# A nanobody against L-ectoine synthase

The target was L-ectoine synthase from Nocardia: MIVRTIRDITGTDRQVDTDHWISKRIVLSDDDVGFSYHETTVAAGTETPLHYPDYIEAVWLIEGHGHLIDRDSETAHTLAPGTMYLLDGHERHTIIADTRLRMYCVFAPAVPPGSD

The starting nanobody, numbered sequentially along its chain, was: QVQLVESGGGLVQAGGTLKLSCAASGSISDLVLMAWYRQAPGKQRELVASITRDGKTAYADSVKGRFTISKDNAENTLYLRMNSLKPEDTAVYYCKAIRVLGGRAYRYWGQGTQVTVSS

Predicted complex (target, then binder):
């Protein structure tokens, strides 16, 4: 049994900061469970292109509003509290943060420490 | 369709100021984001600053505190005020807009305006 808090993770190598987002990694490959689990915040006003070719990602949006754009099909989806999306095709995508976004993300396979 | 026309580029000494403009026309009521990008010779195009429909702004770290993005909704014009310019800011600056309509995203680019900062 593993129990961690956001406080335990903040400022450690389980936190990754970029210009556009901060990821606090609750579960990583070092935990040896086959997936990782992150709290991610995205700064308001940003346009962030993303692509995870080696991972499937599931996202649950908890706070904020924005747009999710599939860069391959140009399909656009509204992001609002309660929105879930699954990138099962390794899709190139863009997040537009109309407000600050707070979300929970699962990756499979697990992400190594210090990685995007 | 959306048309974007940049202006205000030029040659300026280091430490100087320029203000870029991007006039937007056409079907602009559904724009969700406008942005400035730049591309220096031999480099990839990079985001400089962005502004959402609701006026939220974001900046690249390299320009924070020196550049200000703003939008005049009455004139449908995006601005970039550039202060304390450095030779590293030399690039072609592009206006970008993203429109979302009917579940689809549309991206528009201007033709670019050259900014040259001499030492």
């Amino acid at each position: 049994m593993i129990v961690r808090t956001i406080r335990d993770i903040t400022g450690t190598d389980r936190q990754v900061d970029t210009d556009h987002w901060i990821s606090k990694r609750i579960v990583l490959s070092d935990d040896d469970v086959g997936f990782s689990y992150h709290e991610t915040t995205v700064a308001a006003g940003t346009e962030t292109p993303l692509h995870y070719p080696d991972y499937i990602e599931a996202v649950w949006l908890i706070e904020g509003h924005g747009h999710l754009i599939d860069r391959d099909s140009e399909t656009a989806h509204t992001l609002a509290p309660g929105t879930m999306y699954l990138l099962d095709g390794h899709e190139r995508h863009t997040i537009i943060a109309d407000t600050r976004l707070r979300m929970y993300c699962v990756f499979a396979p697990a992400v190594p420490p210090g990685s995007d | 369709q959306v048309q974007l026309v940049e202006s205000g580029g030029g040659l300026v000494q280091a430490g100087g100021t320029l203000k870029l403009s991007c006039a937007a026309s056409g079907s602009i009521s559904d724009l969700v984001l406008m942005a400035w990008y730049r591309q220096a010779p031999g480099k990839q195009r990079e985001l400089v600053a962005s502004i959402t429909r609701d006026g939220k702004t974001a900046y690249a770290d390299s320009v924070k505190g020196r550049f200000t993005i703003s939008k005049d909704n009455a004139e449908n014009t995006l601005y970039l005020r550039m202060n304390s310019l450095k030779p590293e800011d030399t690039a072609v600056y592009y206006c970008k807009a993203i429109r979302v309509l009917g579940g689809r995203a549309y991206r528009y680019w201007g033709q670019g305006t050259q900014v040259t900062v001499s030492s």

All structures and changes in binding described here were computed, and none was checked by measurement.

## CDR2 and CDR3 along the target's strands

The first round replaced K with G at position 56, in CDR2, and the design ranked better. The lysine had rested against the target's A44, whereas glycine only grazed that area. The binder's T52 gained a hydrogen bond to the backbone of target D98, and its D54 moved against D98 despite their like charges. Removing the long side chain probably let the loop settle closer. This became the current lead.

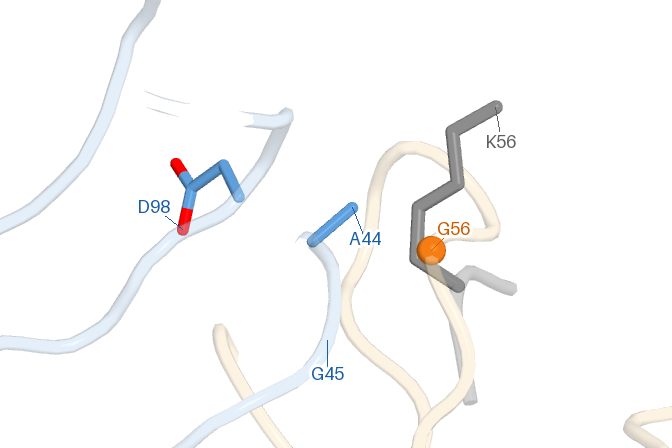
K to G at position 56 near target A44, G45 and D98, with the old side chain gray, the new one orange and target residues blue. In every panel, a dashed line is a polar contact in that particular model; some don't hold up in repeat predictions, and the text doesn't count them.

Round 2 changed S to D at position 50, A to D at 58, I to Y at 98 and A to D at 105. Predicted affinity was far lower. The nanobody shifted pose, and its new Y98 and D105 hydrogen-bonded to target E47 and T94, but the backbone bonds to target G45 and E74 were gone. Binder D50 landed near the target's D98, suggesting that added negative charge suited this acidic surface poorly.

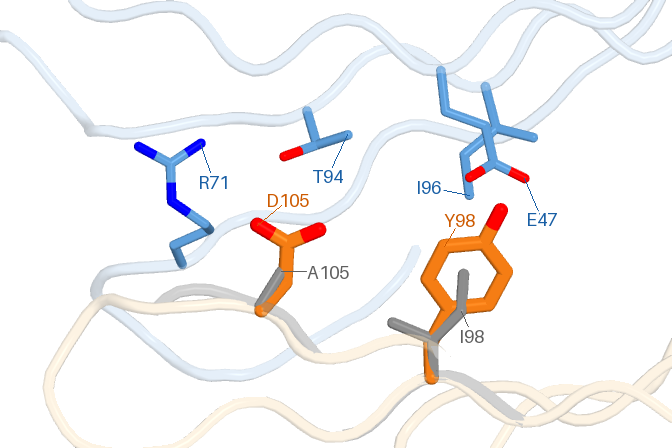
A to D at position 105 and I to Y at 98, with the old binder laid onto the new pose near target E47, R71, T94 and I96.

In round 3, V to M at position 100 and G to M at 103 ranked far worse. Binder V100 had touched target H67 and A76, while G103 paired with the backbone of A76. The variant could not be placed reliably, so its contacts offered no explanation.

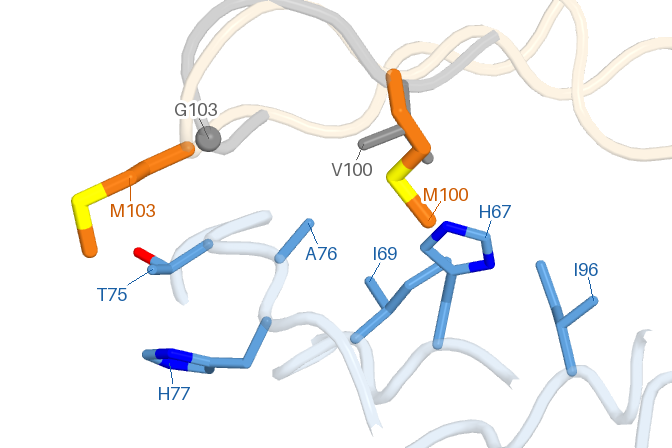
V to M at position 100 and G to M at 103, near target H67, I69 and A76.

Round 4 made replacements of G to R at positions 56 and 103, and predicted binding was reduced. Binder R103 kept the backbone bond to target A76. R56 leaned on target A44 as lysine had, and the hold of binder T52 and D54 on target D98 loosened, hinting that length at 56 was the trouble.

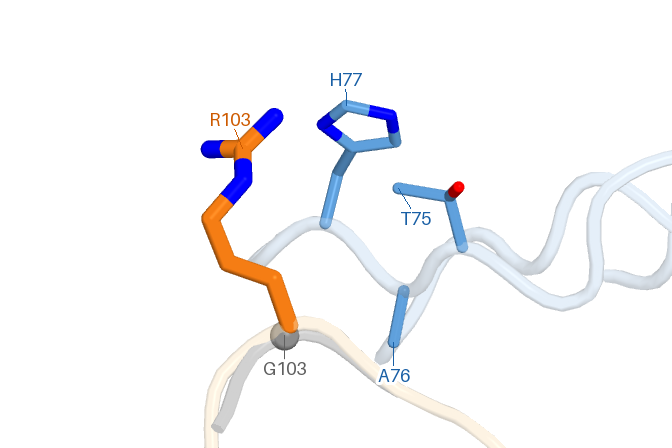
G to R at position 103, beside target T75, A76 and H77.

With G to E at position 56 and A to Y at 105, the modelled interaction got weaker in round 5. The tyrosine preserved contact with target I69 and the backbone bond to E74. The glutamate met target A44, and binder T52 again lost its bond to D98. Long side chains of either charge at 56 thus appeared to hold CDR2 away.

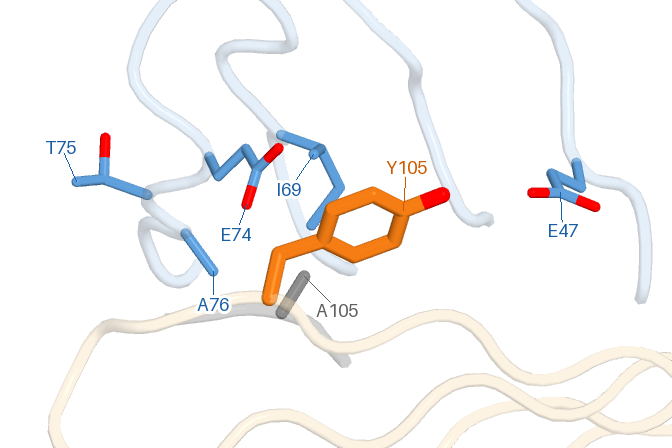
A to Y at position 105, near target I69, E74 and A76.

## Around the target's E47 and G45

Round 6 combined T to G at position 57, K to M at 96, R to E at 104 and R to Y at 107. Predicted binding was essentially unchanged. Binder K96 and R107 gave up their salt bridges to target E47, R107 also lost E74, and R104 lost the backbone of S73. In a different pose, the new Y107 lay against E47, which may have compensated in part. The current lead stayed.

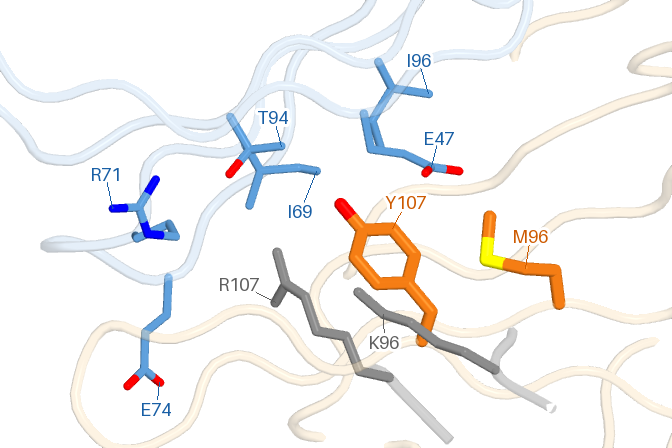
R to Y at position 107 and K to M at 96, near target E47, R71 and E74.

Predicted affinity decreased sharply in round 7, after L to G at position 33, T to K at 52, G to S at 56 and A to Y at 105. No dependable binding arrangement emerged. Glycine removed the CDR1 side chain that had covered target E47 and I96, and lysine may have been too long for the site beside target G45, but the effects could not be separated.

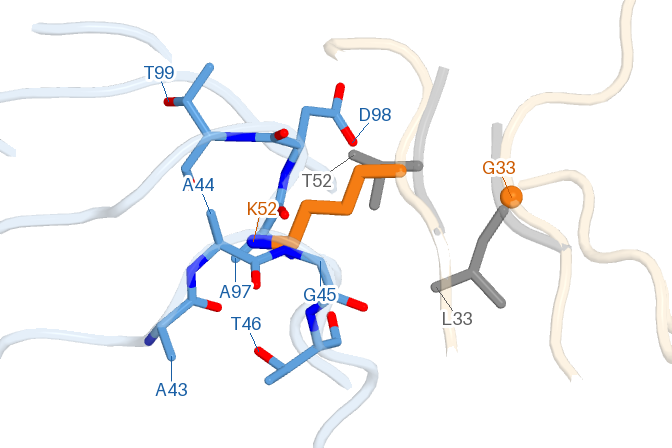
T to K at position 52 and L to G at 33, laid onto the earlier pose near target G45, T46 and D98.

Round 8 tried L to N at position 33 and D to N at 54, which ranked far worse. Binder N33 hydrogen-bonded to target E47 and still touched I96, while N54 only brushed D98. The bond from binder T52 to D98 and the bridge from R107 to E47 disappeared. A polar amide was plausibly a poor substitute for leucine against the hydrophobic I96.

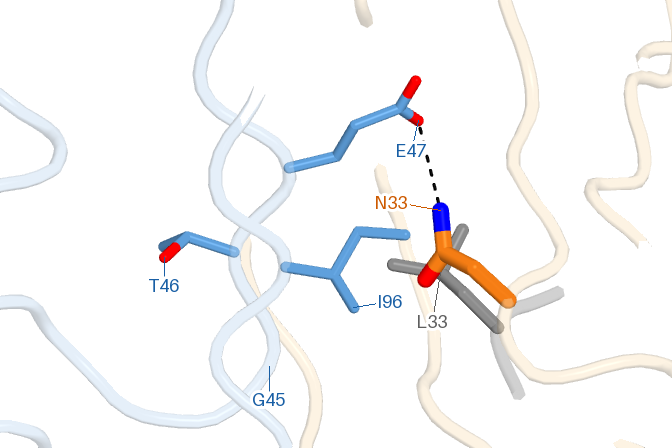
L to N at position 33, near target E47 and I96.

Round 9 brought S to E at position 50 and R to Y at 104, and predicted binding was greatly reduced. Both original residues had hydrogen-bonded to target backbone, at G45 and S73 respectively. The variant's placement was too uncertain to show what replaced those bonds.

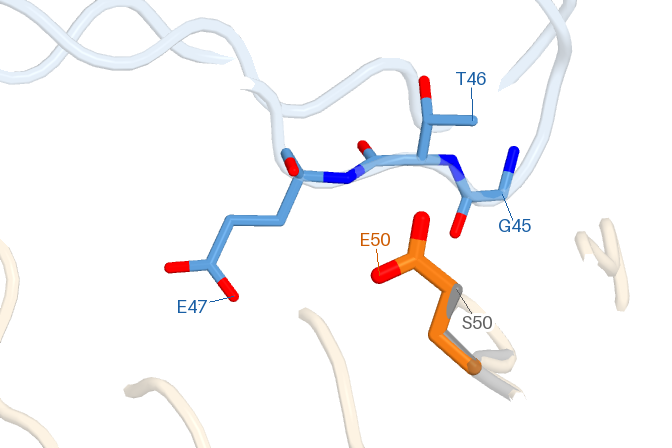
S to E at position 50, laid onto the earlier pose near target G45, T46 and E47.

## CDR2 beside the target's D98

In round 10, D to I at position 54 and G to A at 56 gave higher predicted affinity. Isoleucine kept the contact with target D98 without the opposing negative charge, and alanine reached target A44 with just a methyl group. These changes apparently outweighed losing the hydrogen bond from binder T52 and the bridge from R107 to E47. Both replacements entered the current lead.

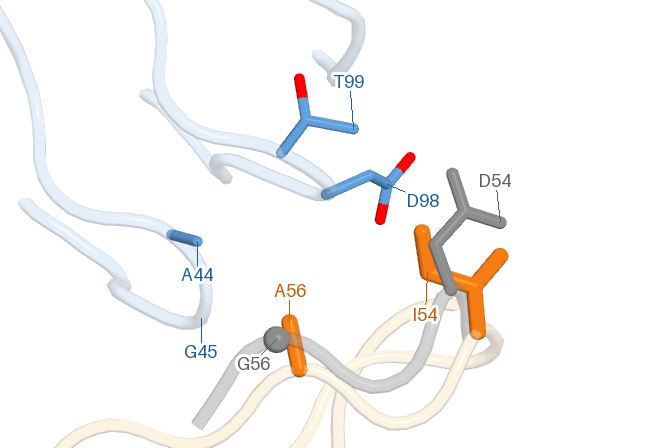
D to I at position 54 and G to A at 56, near target A44, G45 and D98.

Round 11 changed L to M at position 31, T to V at 52, I to P at 54 and L to E at 101, and predicted binding improved. Positions 31 and 101 made no lasting target contact before or after. Binder V52 sat against target G45 and D98 like the similarly sized threonine, whose hydroxyl no longer bonded to D98. P54 stayed on D98 and may have stiffened the loop, while binder I98 drew back from target E47 and I96. The contacts did not clearly explain the gain, and all four replacements joined the current lead.

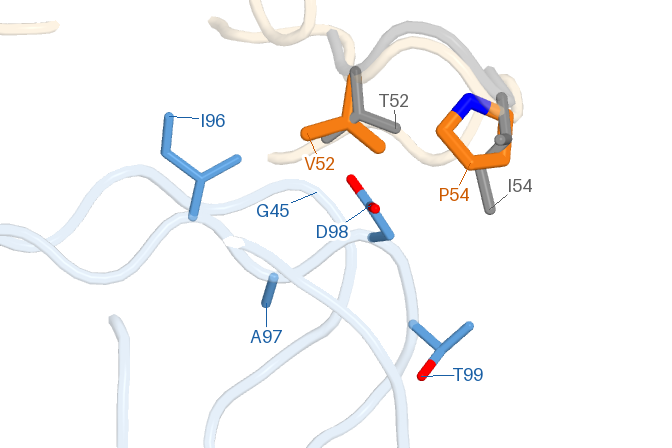
T to V at position 52 and I to P at 54, near target G45, I96 and D98.

## Side-chain size across the three loops

The modelled interaction got much weaker in round 12, with S to F at position 50, I to L at 98, V to I at 100 and R to W at 107. The new residues added contacts, with binder W107 spanning target E47, I69 and R71. However, the bond from position 50 to target G45 vanished, the salt bridge to E74 became a hydrogen bond, and binder A58 left G45 and T46. The phenylalanine may have pried that edge open.

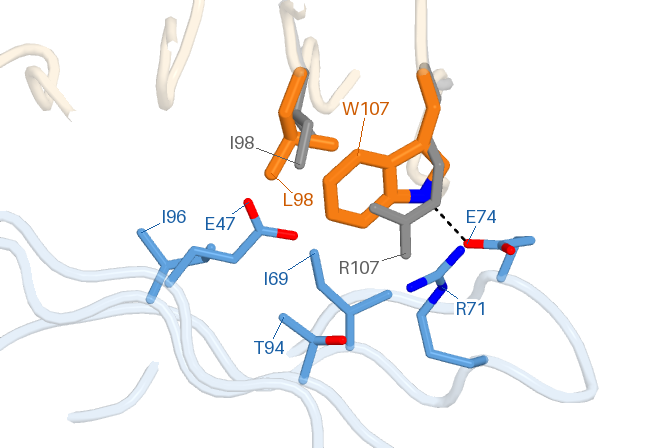
R to W at position 107 and I to L at 98, near target E47, I69, R71 and E74.

Round 13, V to L at position 52 and P to S at 54, ranked far worse. Leucine still touched target G45 and D98, but serine hardly reached D98, and binder A56 and A58 lost A44 and T46 respectively. The larger residue at 52 may have lifted the loop.

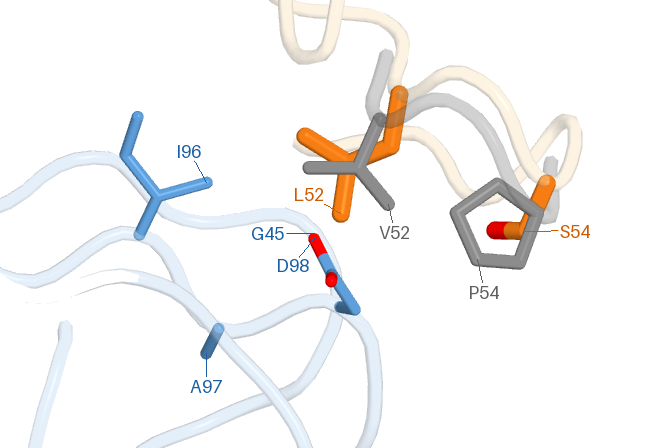
V to L at position 52 and P to S at 54, near target G45 and D98.

Round 14 made only one replacement, V to I at position 52, and predicted affinity was far lower. Isoleucine kept valine's partners, and CDR3 gained contacts with target I96 and H67, yet binder P54 and A56 came off D98 and A44. A single extra carbon seemed enough to displace CDR2.

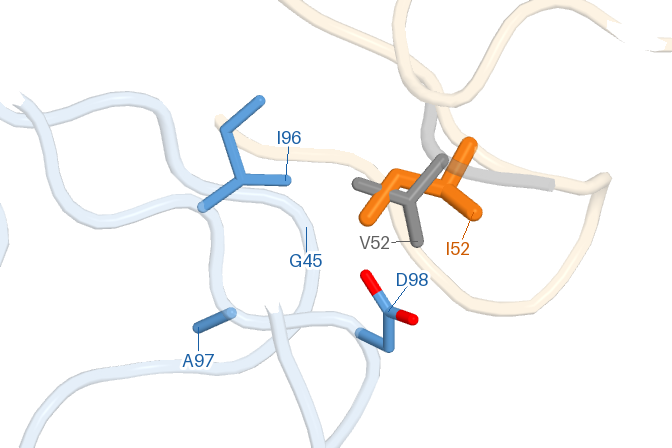
V to I at position 52, near target G45, I96 and D98.

After V to K at position 52 and V to L at 100 in round 15, predicted binding was greatly reduced. The valines had touched target G45 and D98, and A76, respectively, and the variant found no reliable placement. Although lysine might have complemented D98's charge, the result fitted a size limit at 52.

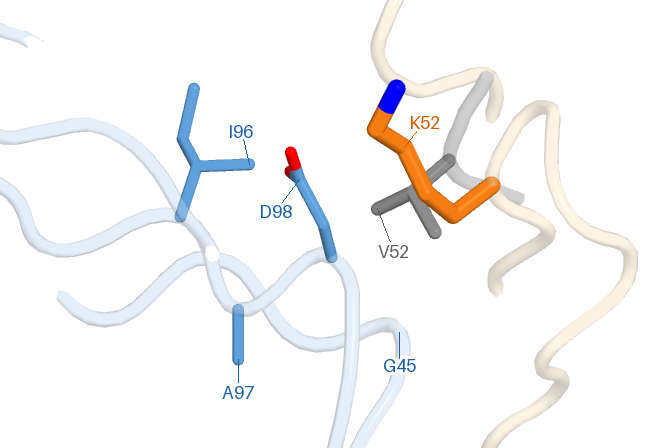
V to K at position 52, near target G45, A97 and D98.

Round 16 introduced V to Y at position 32, S to Y at 50, V to R at 52 and I to M at 98. It ranked far worse, with no trustworthy model of the complex. Two enlarged residues occupied positions that had faced target G45, so crowding was a plausible cause.

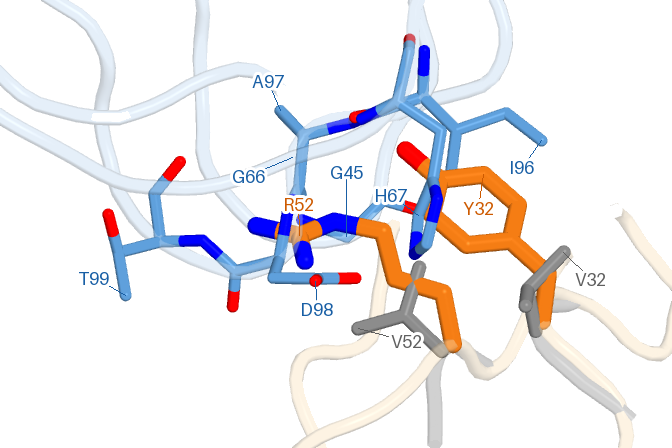
V to Y at position 32 and V to R at 52, laid onto the earlier pose near target G45, H67 and D98.

In round 17, V to F at position 32 decreased predicted affinity. The CDR1 ring touched target H67 just as valine had, and binder R104 gained contact with target E74. Nothing in those contacts accounted for the decline.

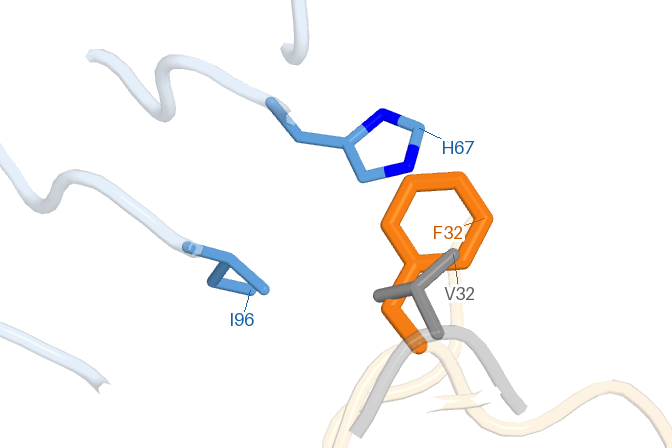
V to F at position 32, near target H67 and I96.

## The whole interface

The best design came from round 11 and ranked far better than the start, with a confidently predicted interface. It carried M31, V52, P54, A56 and E101.

Its sequence was: QVQLVESGGGLVQAGGTLKLSCAASGSISDMVLMAWYRQAPGKQRELVASIVRPGATAYADSVKGRFTISKDNAENTLYLRMNSLKPEDTAVYYCKAIRVEGGRAYRYWGQGTQVTVSS

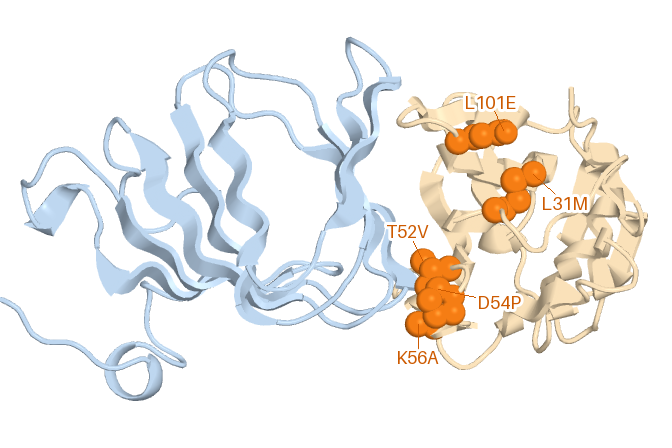
The final complex, with the target pale blue, the binder pale orange and side chains that differ from the start as orange spheres.

The predictions favored a compact CDR2 lying close to target A44, G45, T46 and D98. That meant binder S50 bonding to the backbone of G45, valine at 52, a nonpolar proline or isoleucine at 54, and alanine or glycine at 56. In CDR1, they favored V32 against target H67 and L33 against E47 and I96.

In CDR3, binder G103, R104 and A105 bonded to the backbone of target A76, S73 and E74, with V100 touching A76. Binder Y37 and K96 engaged target E47, and R107 bridged to E74, although one repositioned variant ranked about the same without those salt bridges.

The predictions argued against anything larger than valine or threonine at 52, long side chains at 56 and an aromatic ring at 32. Less certainly, since those replacements came in groups, they disfavored bulk or negative charge at 50 and giving up leucine at 33. Extra contacts elsewhere did not rescue designs whose CDR2 had pulled away from the target.